Side-chain swaps in a minibinder against a quinoa B3 domain protein

The target is the B3 domain-containing protein At1g16640-like from Chenopodium quinoa, possibly just one domain of it. Its site is a patch of strands and neighbouring loops.

Target sequence: MPEEGQTWFTVMINYEKQYELFVPERISKLFRRSREDVRVYRGDSTRIYQFKWNKIRDKSGIEIYFKEGWYDFVKDNSIEAGDILDLLYMGDGAFKVLIWRDGKDITSEFIEISSDSSVETEPKDNDAEREKAELNYTRHSR

Starting binder, 71 residues: SLTREEARMQLKFYRKARRWIQEMKESGKYSKAEVEETQFHVARIANNFLDMFLEEGYYDDAAELRALMAQ

Backbone model:
């Protein structure tokens, strides 16, 4: 295990974490001074959820957490209480997320039916746009 | 902080993960590399659970998890 090089963190989702996800300081310190936002994506999907992180000072220092945008990611990927998420920090504010349910990696199972065209109901005028995700639904897309 | 109920859910998750890995091996649908990658990630997840159990003082749950990991 690298010293500071542990760039993953793992959480079991409960009701609260579907709305707000706190980021361990060992990871948040890697981006919080140079970026206002993060980019989150599931597995090898090209669909990017970009949103601003939040800061709260008052507990044992400064805590960084995701809220707006995070919930969109949770809802779009049908993440439920009891799920285990791995958030791998890829550098430059990017997080790759793997999703585990009932002991099994279900990361590649979330977009098979969806019309990725439903994304066109929310074209947003911001610096980063949510791109249509490439469906990561090949037989070997793990 | 981790509750005792959440710790029990994490143990249940790990038991299911071991069962799934065995099913991967038996099905013939997964390469050796895919099985090993899943084993690696599940072990990493389990070590995180163990650290959390020890930090919270859930020593019986930690002992149970260590026993499962040693199988």
């Amino acid at each position: 295990m690298p010293e500071e090089g542990q760039t993953w963190f793992t959480v079991m989702i409960n009701y609260e974490k579907q709305y707000e996800l706190f980021v361990p300081e060992r990871i948040s310190k890697l981006f919080r001074r140079s970026r206002e936002d993060v980019r989150v994506y599931r597995g090898d999907s090209t669909r990017i959820y970009q949103f601003k992180w939040n800061k709260i000072r008052d507990k044992s220092g400064i805590e960084i957490y995701f809220k707006e945008g995070w919930y969109d990611f949770v809802k779009d990927n049908s993440i439920e209480a009891g799920d285990i998420l791995d958030l791998l920090y890829m550098g430059d504010g990017a997080f790759k997320v793997l999703i585990w349910r009932d002991g099994k990696d279900i990361t590649s199972e979330f977009i098979e039916i969806s019309s990725d065209s439903s994304v066109e109901t929310e074209p947003k005028d911001n610096d980063a746009e949510r791109e249509k995700a490439e469906l990561n639904y090949t037989r070997h897309s793990r | 902080s981790l509750t005792r109920e959440e710790a029990r859910m994490q143990l249940k998750f790990y038991r299911k993960a071991r069962r799934w890995i065995q099913e991967m091996k038996e099905s013939g649908k997964y390469s050796k590399a895919e099985v090993e990658e899943t084993q690696f990630h599940v072990a990493r997840i389990a070590n995180n659970f163990l650290d959390m159990f020890l930090e919270e003082g859930y020593y019986d749950d930690a002992a149970e998890l260590r026993a499962l990991m040693a199988q």

The target's strands offer Trp8, Thr10, Met12, Ile84, Asp86 and Trp100, and its loops add Asn14, Asp102, Gly103 and Lys104. The binder meets them with its first and second helices. Each round makes swaps in the template, the best binder so far. All structures and outcomes here are computed, and none has been measured.

Round 1. Glu5 to Arg changes a first-helix residue with no lasting target contact, while Ile45 to Gln changes a second-helix residue lying against target Thr10, Ile84, Asp86 and Trp100. Is the pair harmful or helpful to the complex? Result: Helpful, by prediction, and both swaps enter the template. Gln45 still touches target Ile84 and Trp100 and hydrogen bonds to Asp86, while binder Phe13 gains target Arg101. Arg5 finds no steady partner. Giving the target's acid a polar neighbour is the likely benefit, though neither swap is tested alone.

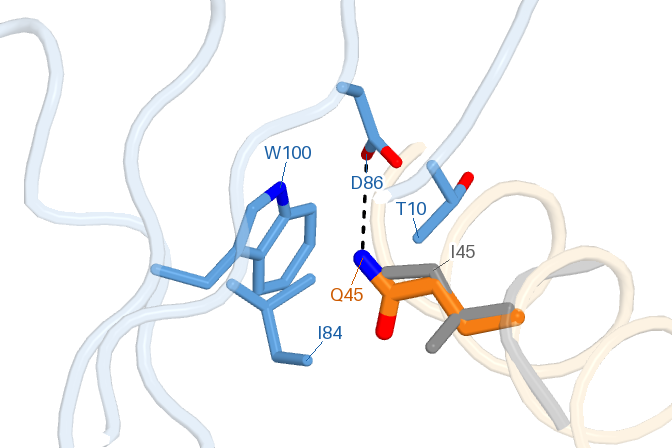
Ile45 to Gln, with the old side chain gray, the new one orange, and target Thr10, Ile84, Asp86 and Trp100 blue. Here and below, any dashes link polar atoms that lie close in one sampled model; the discussion ignores those that don't recur across predictions.

Round 2. Binder Trp20, on the first helix, rests on target Lys104, and binder Thr38, on the second, touches target Trp100. Would Trp20 to Tyr with Thr38 to Ile hurt how this binder sticks? Result: Yes, it's predicted to hurt badly. No reliable bound arrangement emerges, so contacts cannot tell us which swap is responsible.

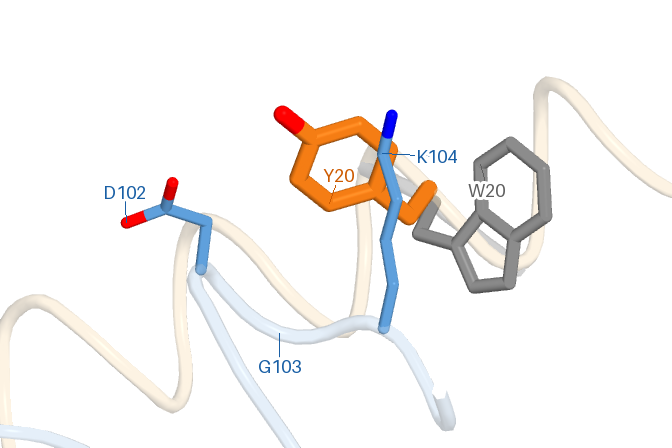
Trp20 to Tyr, overlaid on the template's pose, near target Asp102, Gly103 and Lys104.

Round 3. Binder Val42, on the second helix, sits against target Trp100. With Val42 to Leu, is binding tightened or loosened? Result: Greatly loosened, by the look of the prediction. The binder cannot be placed with confidence. Both side chains are hydrophobic, so the trouble may be that leucine is too long for the space beside the ring.

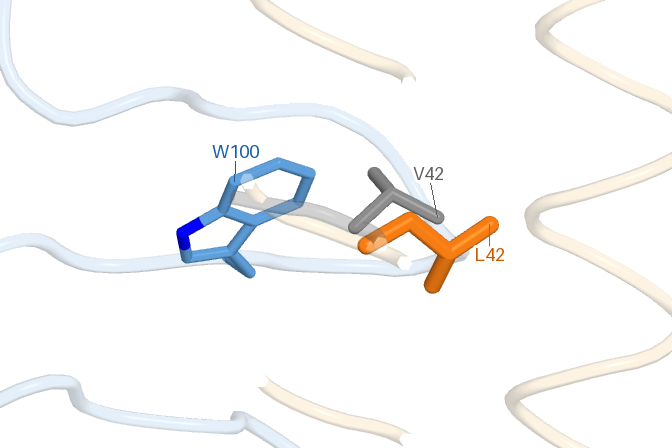
Val42 to Leu beside target Trp100.

Round 4. In the template, second-helix His41 touches target Trp8, Leu98 and Trp100. Is His41 to Lys harmful or helpful? Result: Very harmful, as modelled. Lys41 keeps target Leu98 and Trp100 but loses Trp8. A flexible chain probably fills the space by the tryptophans less well than a compact ring.

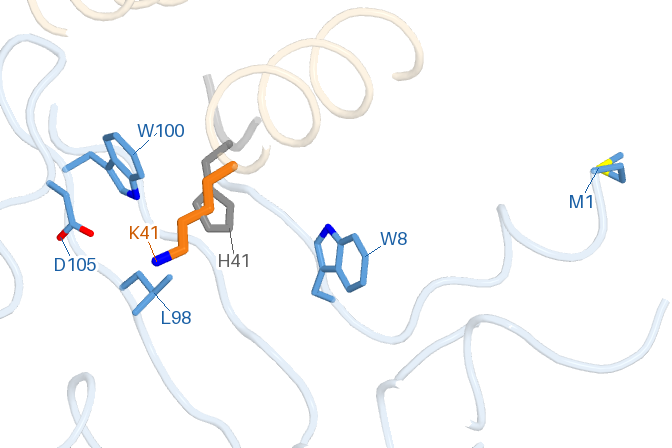
His41 to Lys among target Trp8, Leu98, Trp100 and Asp105.

Round 5. On the binder's first helix, Phe13 contacts target Ile84, Trp100, Arg101 and Gly103, and its neighbour Ala17 meets that same glycine. Would Phe13 to Leu with Ala17 to Leu hurt binding? Result: Yes, a large loss is predicted. There is no dependable pose to inspect. Losing the ring, crowding the target's loop, or both could be at fault.

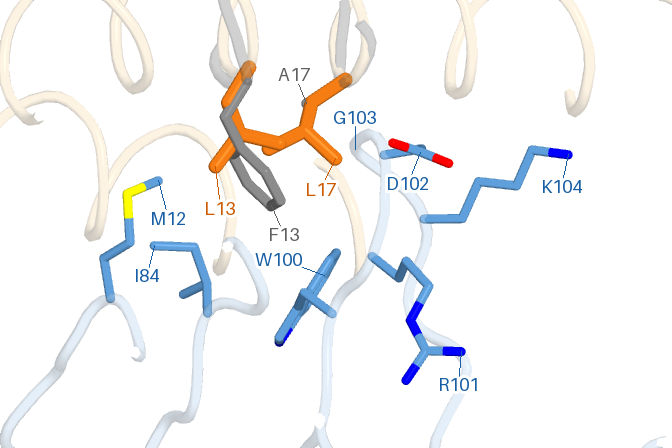
Phe13 to Leu and Ala17 to Leu, overlaid on the template's pose, near target Ile84, Trp100, Arg101 and Gly103.

Round 6. Binder Phe49, on the second helix, leans on target Ile84. With Phe49 to Trp, is binding tightened or loosened? Result: Much loosened, the prediction suggests. Trp49 still reaches that isoleucine, but the binder shifts, perhaps because the larger ring does not fit the original arrangement.

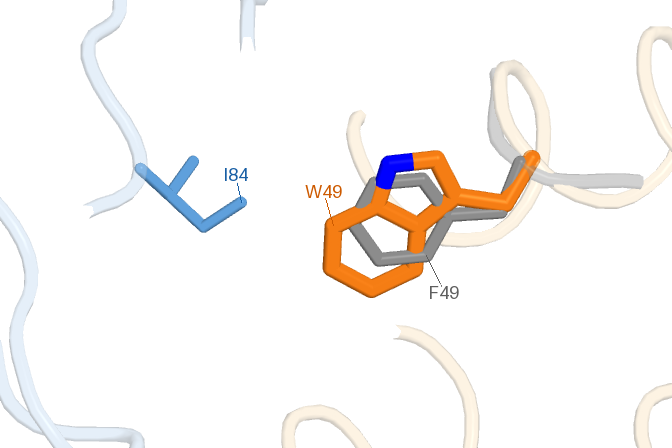
Phe49 to Trp beside target Ile84.

Round 7. Return to binder Phe13, which spans target Ile84, Trp100, Arg101 and Gly103. Is Phe13 to Val harmful or helpful to the complex? Result: Strongly harmful, by prediction. Val13 only grazes target Ile84 and Gly103, the binder moves, and its Phe49 picks up target Thr10. Valine seems too short to bridge strands and loop.

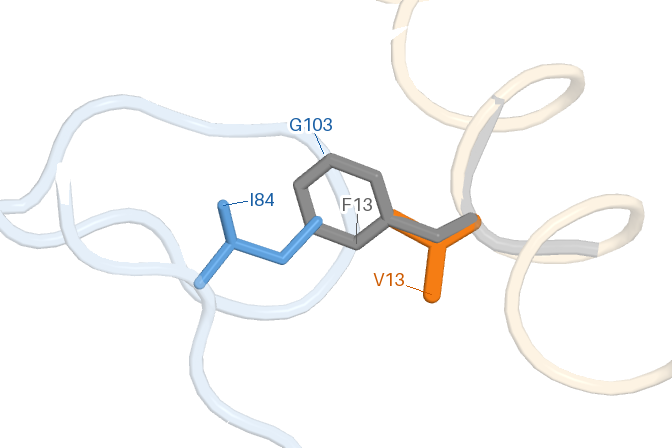
Phe13 to Val near target Ile84 and Gly103, with the template overlaid on the new pose.

Round 8. Binder Gln45 touches target Ile84 and Trp100 and hydrogen bonds to Asp86. Would Gln45 to Lys hurt how the binder sticks? Result: Yes, it's expected to hurt severely. Lysine could in principle pair with the aspartate, yet no convincing complex appears. A full charge may be costly among hydrophobic neighbours, especially as binder Arg44 already pairs with that acid.

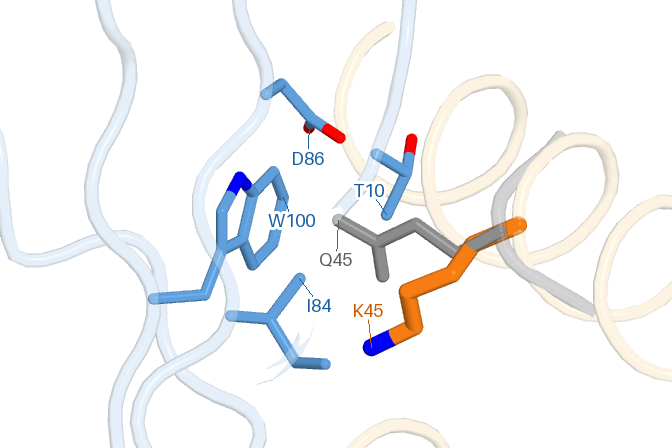
Gln45 to Lys, overlaid on the template's pose, near target Thr10, Ile84, Asp86 and Trp100.

Round 9. Binder His41 lies against target Trp8, Leu98 and Trp100. With His41 to Phe, is binding tightened or loosened? Result: Sharply loosened, as computed. The binder's placement becomes uncertain. A ring alone is apparently not enough, and histidine's smaller size or its polar nitrogens may matter.

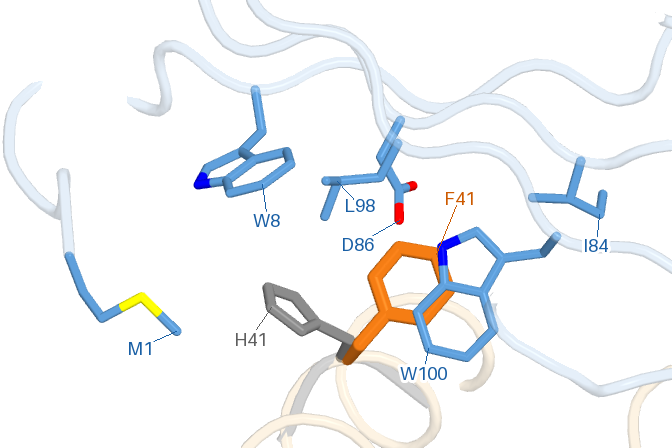
His41 to Phe, overlaid on the template's pose, near target Trp8, Leu98 and Trp100.

Round 10. On the binder's second helix, Phe40 has no regular target partner, while Phe49 touches target Ile84. Is Phe40 to Leu with Phe49 to Tyr harmful or helpful? Result: Very harmful, the prediction says. No trustworthy pose results. The added hydroxyl may fit poorly, or Phe40 may support the binder's own fold, and we cannot separate the two.

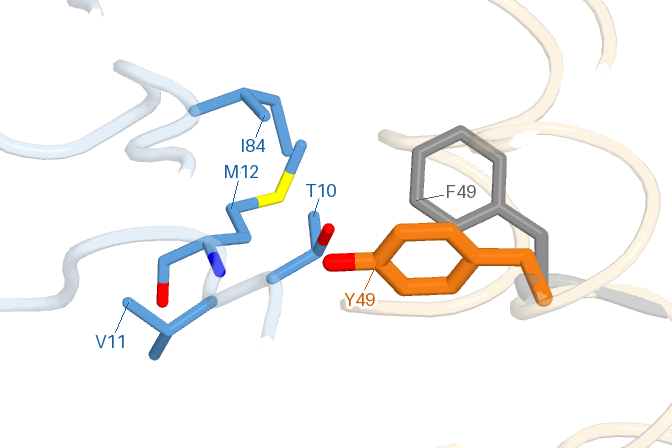
Phe49 to Tyr, overlaid on the template's pose, near target Thr10, Met12 and Ile84.

Round 11. Binder Trp20 and Thr38 meet target Lys104 and Trp100, respectively. Would Trp20 to Glu with Thr38 to Met hurt binding? Result: Yes, it's predicted to hurt a great deal. Without a credible pose, nothing shows the glutamate pairing with the lysine. The lost ring and the longer methionine are both suspects.

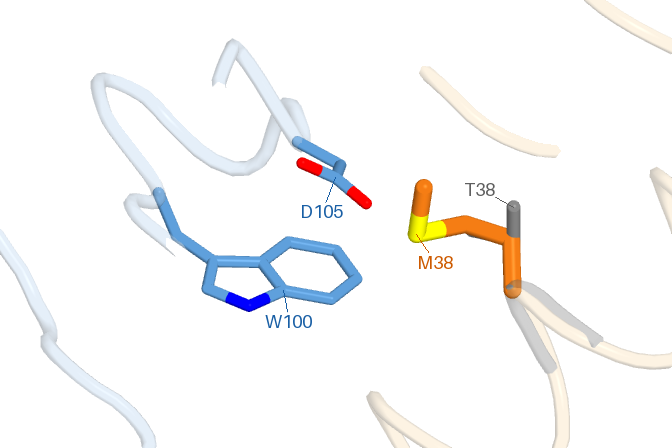
Thr38 to Met, overlaid on the template's pose, near target Trp100 and Asp105.

Round 12. Binder Phe13 covers target Ile84, Trp100, Arg101 and Gly103, with binder Ala17 also against the glycine. With Phe13 to Glu and Ala17 to Ser, is binding tightened or loosened? Result: Greatly loosened, by the look of the modelled complex. Both new residues hydrogen bond to the backbone of target Gly103, and the binder shifts, adding contacts with target Thr10 and Asp86. But Glu13, though touching target Met12 and Ile84, loses Trp100 and sits near the like charge of Asp102. Repulsion and lost aromatic packing plausibly outweigh the new bonds.

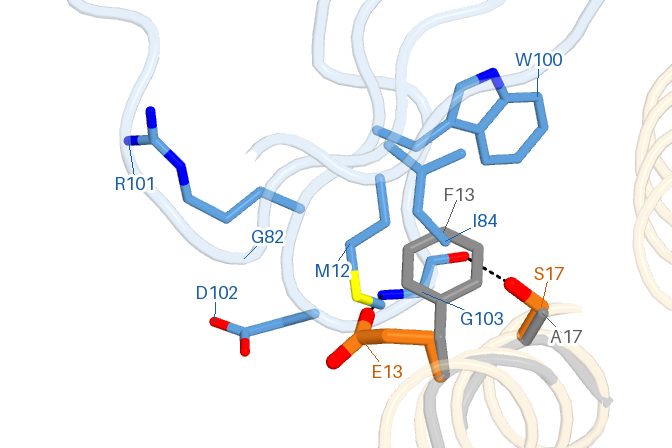
Phe13 to Glu and Ala17 to Ser near target Met12, Ile84, Asp102 and Gly103, with the template overlaid on the new pose.

Round 13. Binder Trp20 rests on target Lys104. Is Trp20 to Tyr, by itself, harmful or helpful? Result: Helpful, as predicted, and Tyr20 joins the template. It lies against the same lysine, so the contacts do not explain the gain. We can now infer that the loss in round 2 comes from Thr38 to Ile, alone or in combination.

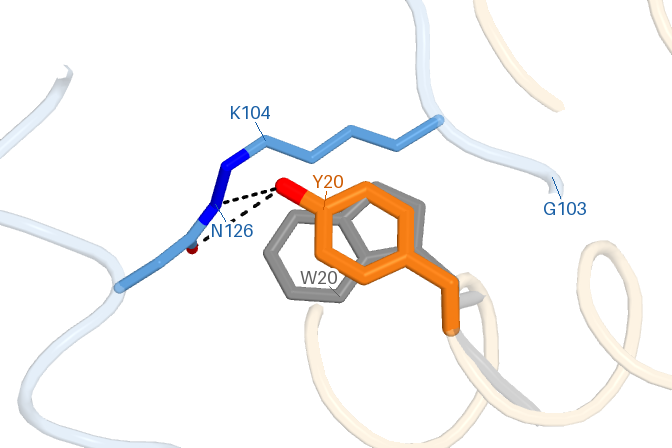
Trp20 to Tyr near target Gly103 and Lys104, with the earlier binder overlaid on the new pose.

Round 14. With Tyr20 in place, binder His41 still contacts target Trp8, Leu98 and Trp100. Would His41 to Lys hurt in this setting? Result: Yes, it's predicted to hurt badly. Lys41 keeps target Leu98 and Trp100 and forms a salt bridge with Asp105, but again loses Trp8. As the binder shifts, its Gln45 leaves target Ile84 and its Phe49 gains target Thr10. The salt bridge seemingly cannot replace histidine's fit.

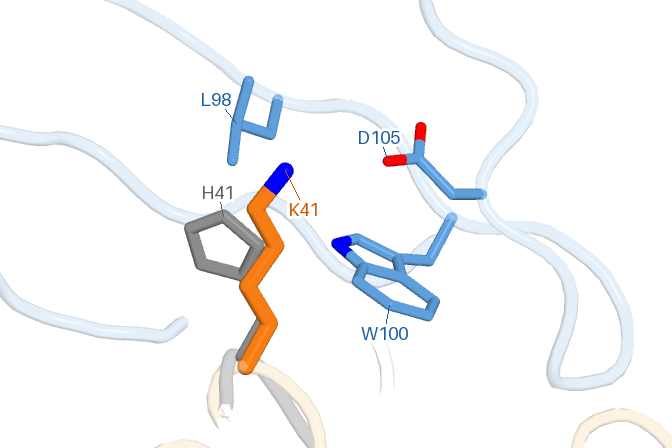
His41 to Lys near target Leu98, Trp100 and Asp105, with the template overlaid on the new pose.

Round 15. Binder Gln10, on the first helix, touches target Met12. With Gln10 to Phe, is binding tightened or loosened? Result: Tightened, by the look of the prediction, and Phe10 enters the template. The binder resettles with Phe10 on target Ile84. Binder Glu6 and Phe49 gain target Met12, while binder Phe13 gives up target Arg101. Fuller coverage of the hydrophobic patch probably explains the improvement.

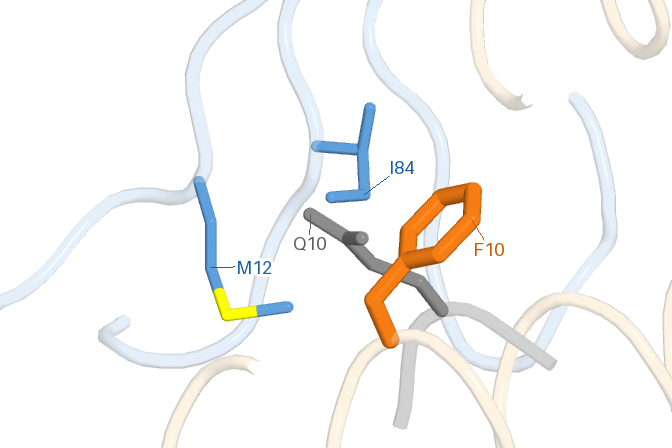
Gln10 to Phe beside target Met12 and Ile84.

Round 16. Binder Phe49 now lies across target Thr10, Met12 and Ile84. Is Phe49 to Ser harmful or helpful? Result: Harmful, as computed. Ser49 only brushes target Thr10 and Met12, and binder Phe10, Phe13 and His41 lose target Ile84, Asp102 and Leu98, respectively. New contacts elsewhere, including a salt bridge from binder Glu6 to target Lys17, apparently do not make up for the missing ring.

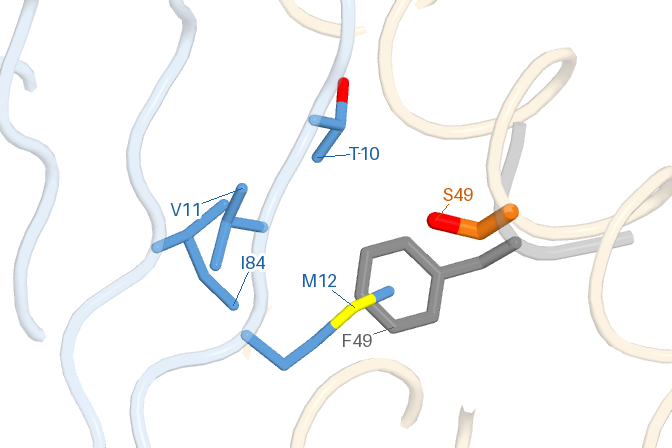
Phe49 to Ser near target Thr10, Met12 and Ile84.

Round 17. On the binder's first helix, Lys16 touches target Asp102 and forms a salt bridge with it, while Tyr20 rests on target Lys104. Would Lys16 to Met with Tyr20 to Ala hurt how the binder sticks? Result: Yes, a large loss is predicted. Neither new residue holds a target contact. Binder His41 loses target Trp8 and Leu98, and binder Gln45 loses packing against target Asp86, although binder Glu6 pairs with target Lys17. Releasing the loop may unsettle the wider interface, but each swap's share is unknown.

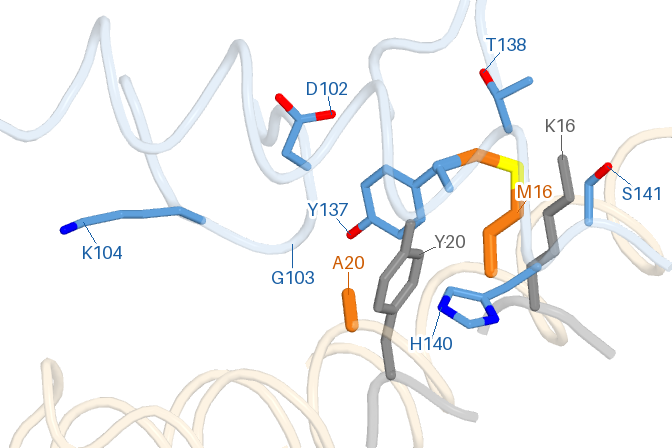
Lys16 to Met and Tyr20 to Ala near target Asp102, Gly103 and Lys104.

The best design is the template from round 15, carrying Glu5 to Arg, Gln10 to Phe, Trp20 to Tyr and Ile45 to Gln. It is predicted to bind far better than the start, with a confidently modelled interface.

Final sequence: SLTRREARMFLKFYRKARRYIQEMKESGKYSKAEVEETQFHVARQANNFLDMFLEEGYYDDAAELRALMAQ

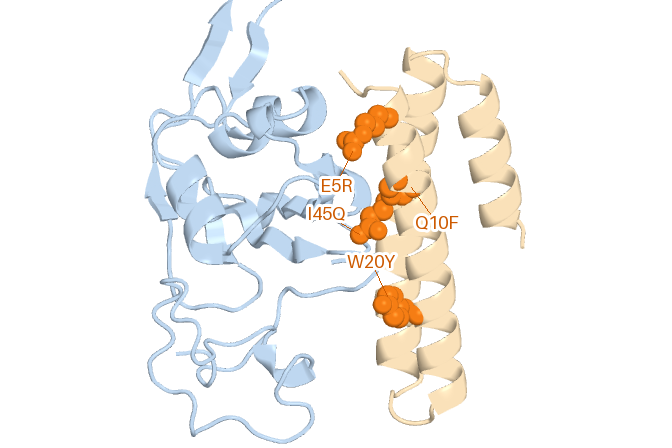
The whole final complex, with the target pale blue, the binder pale orange and the side chains that differ from the start as orange spheres.

So what does this target want from a binder? The predictions favor phenylalanines at binder positions 10, 13 and 49, gathered around target Ile84. Beside target Trp100 they favor the binder's compact Thr38, His41 and Val42. At target Asp86 they favor a neutral hydrogen-bonding partner, binder Gln45, next to the salt bridge from binder Arg44, which is never varied. Along the target's loop from Asp102 to Lys104, they favor the binder's positive Lys16, small Ala17 and aromatic Tyr20, though the first two are tested only in paired swaps.

On the binder, the predictions argue against extra bulk at 38 or 42, lysine at 41 or 45, phenylalanine at 41, removing the ring at 13, and either enlarging or shrinking residue 49. They favor a new polar contact only where the surrounding packing largely survives.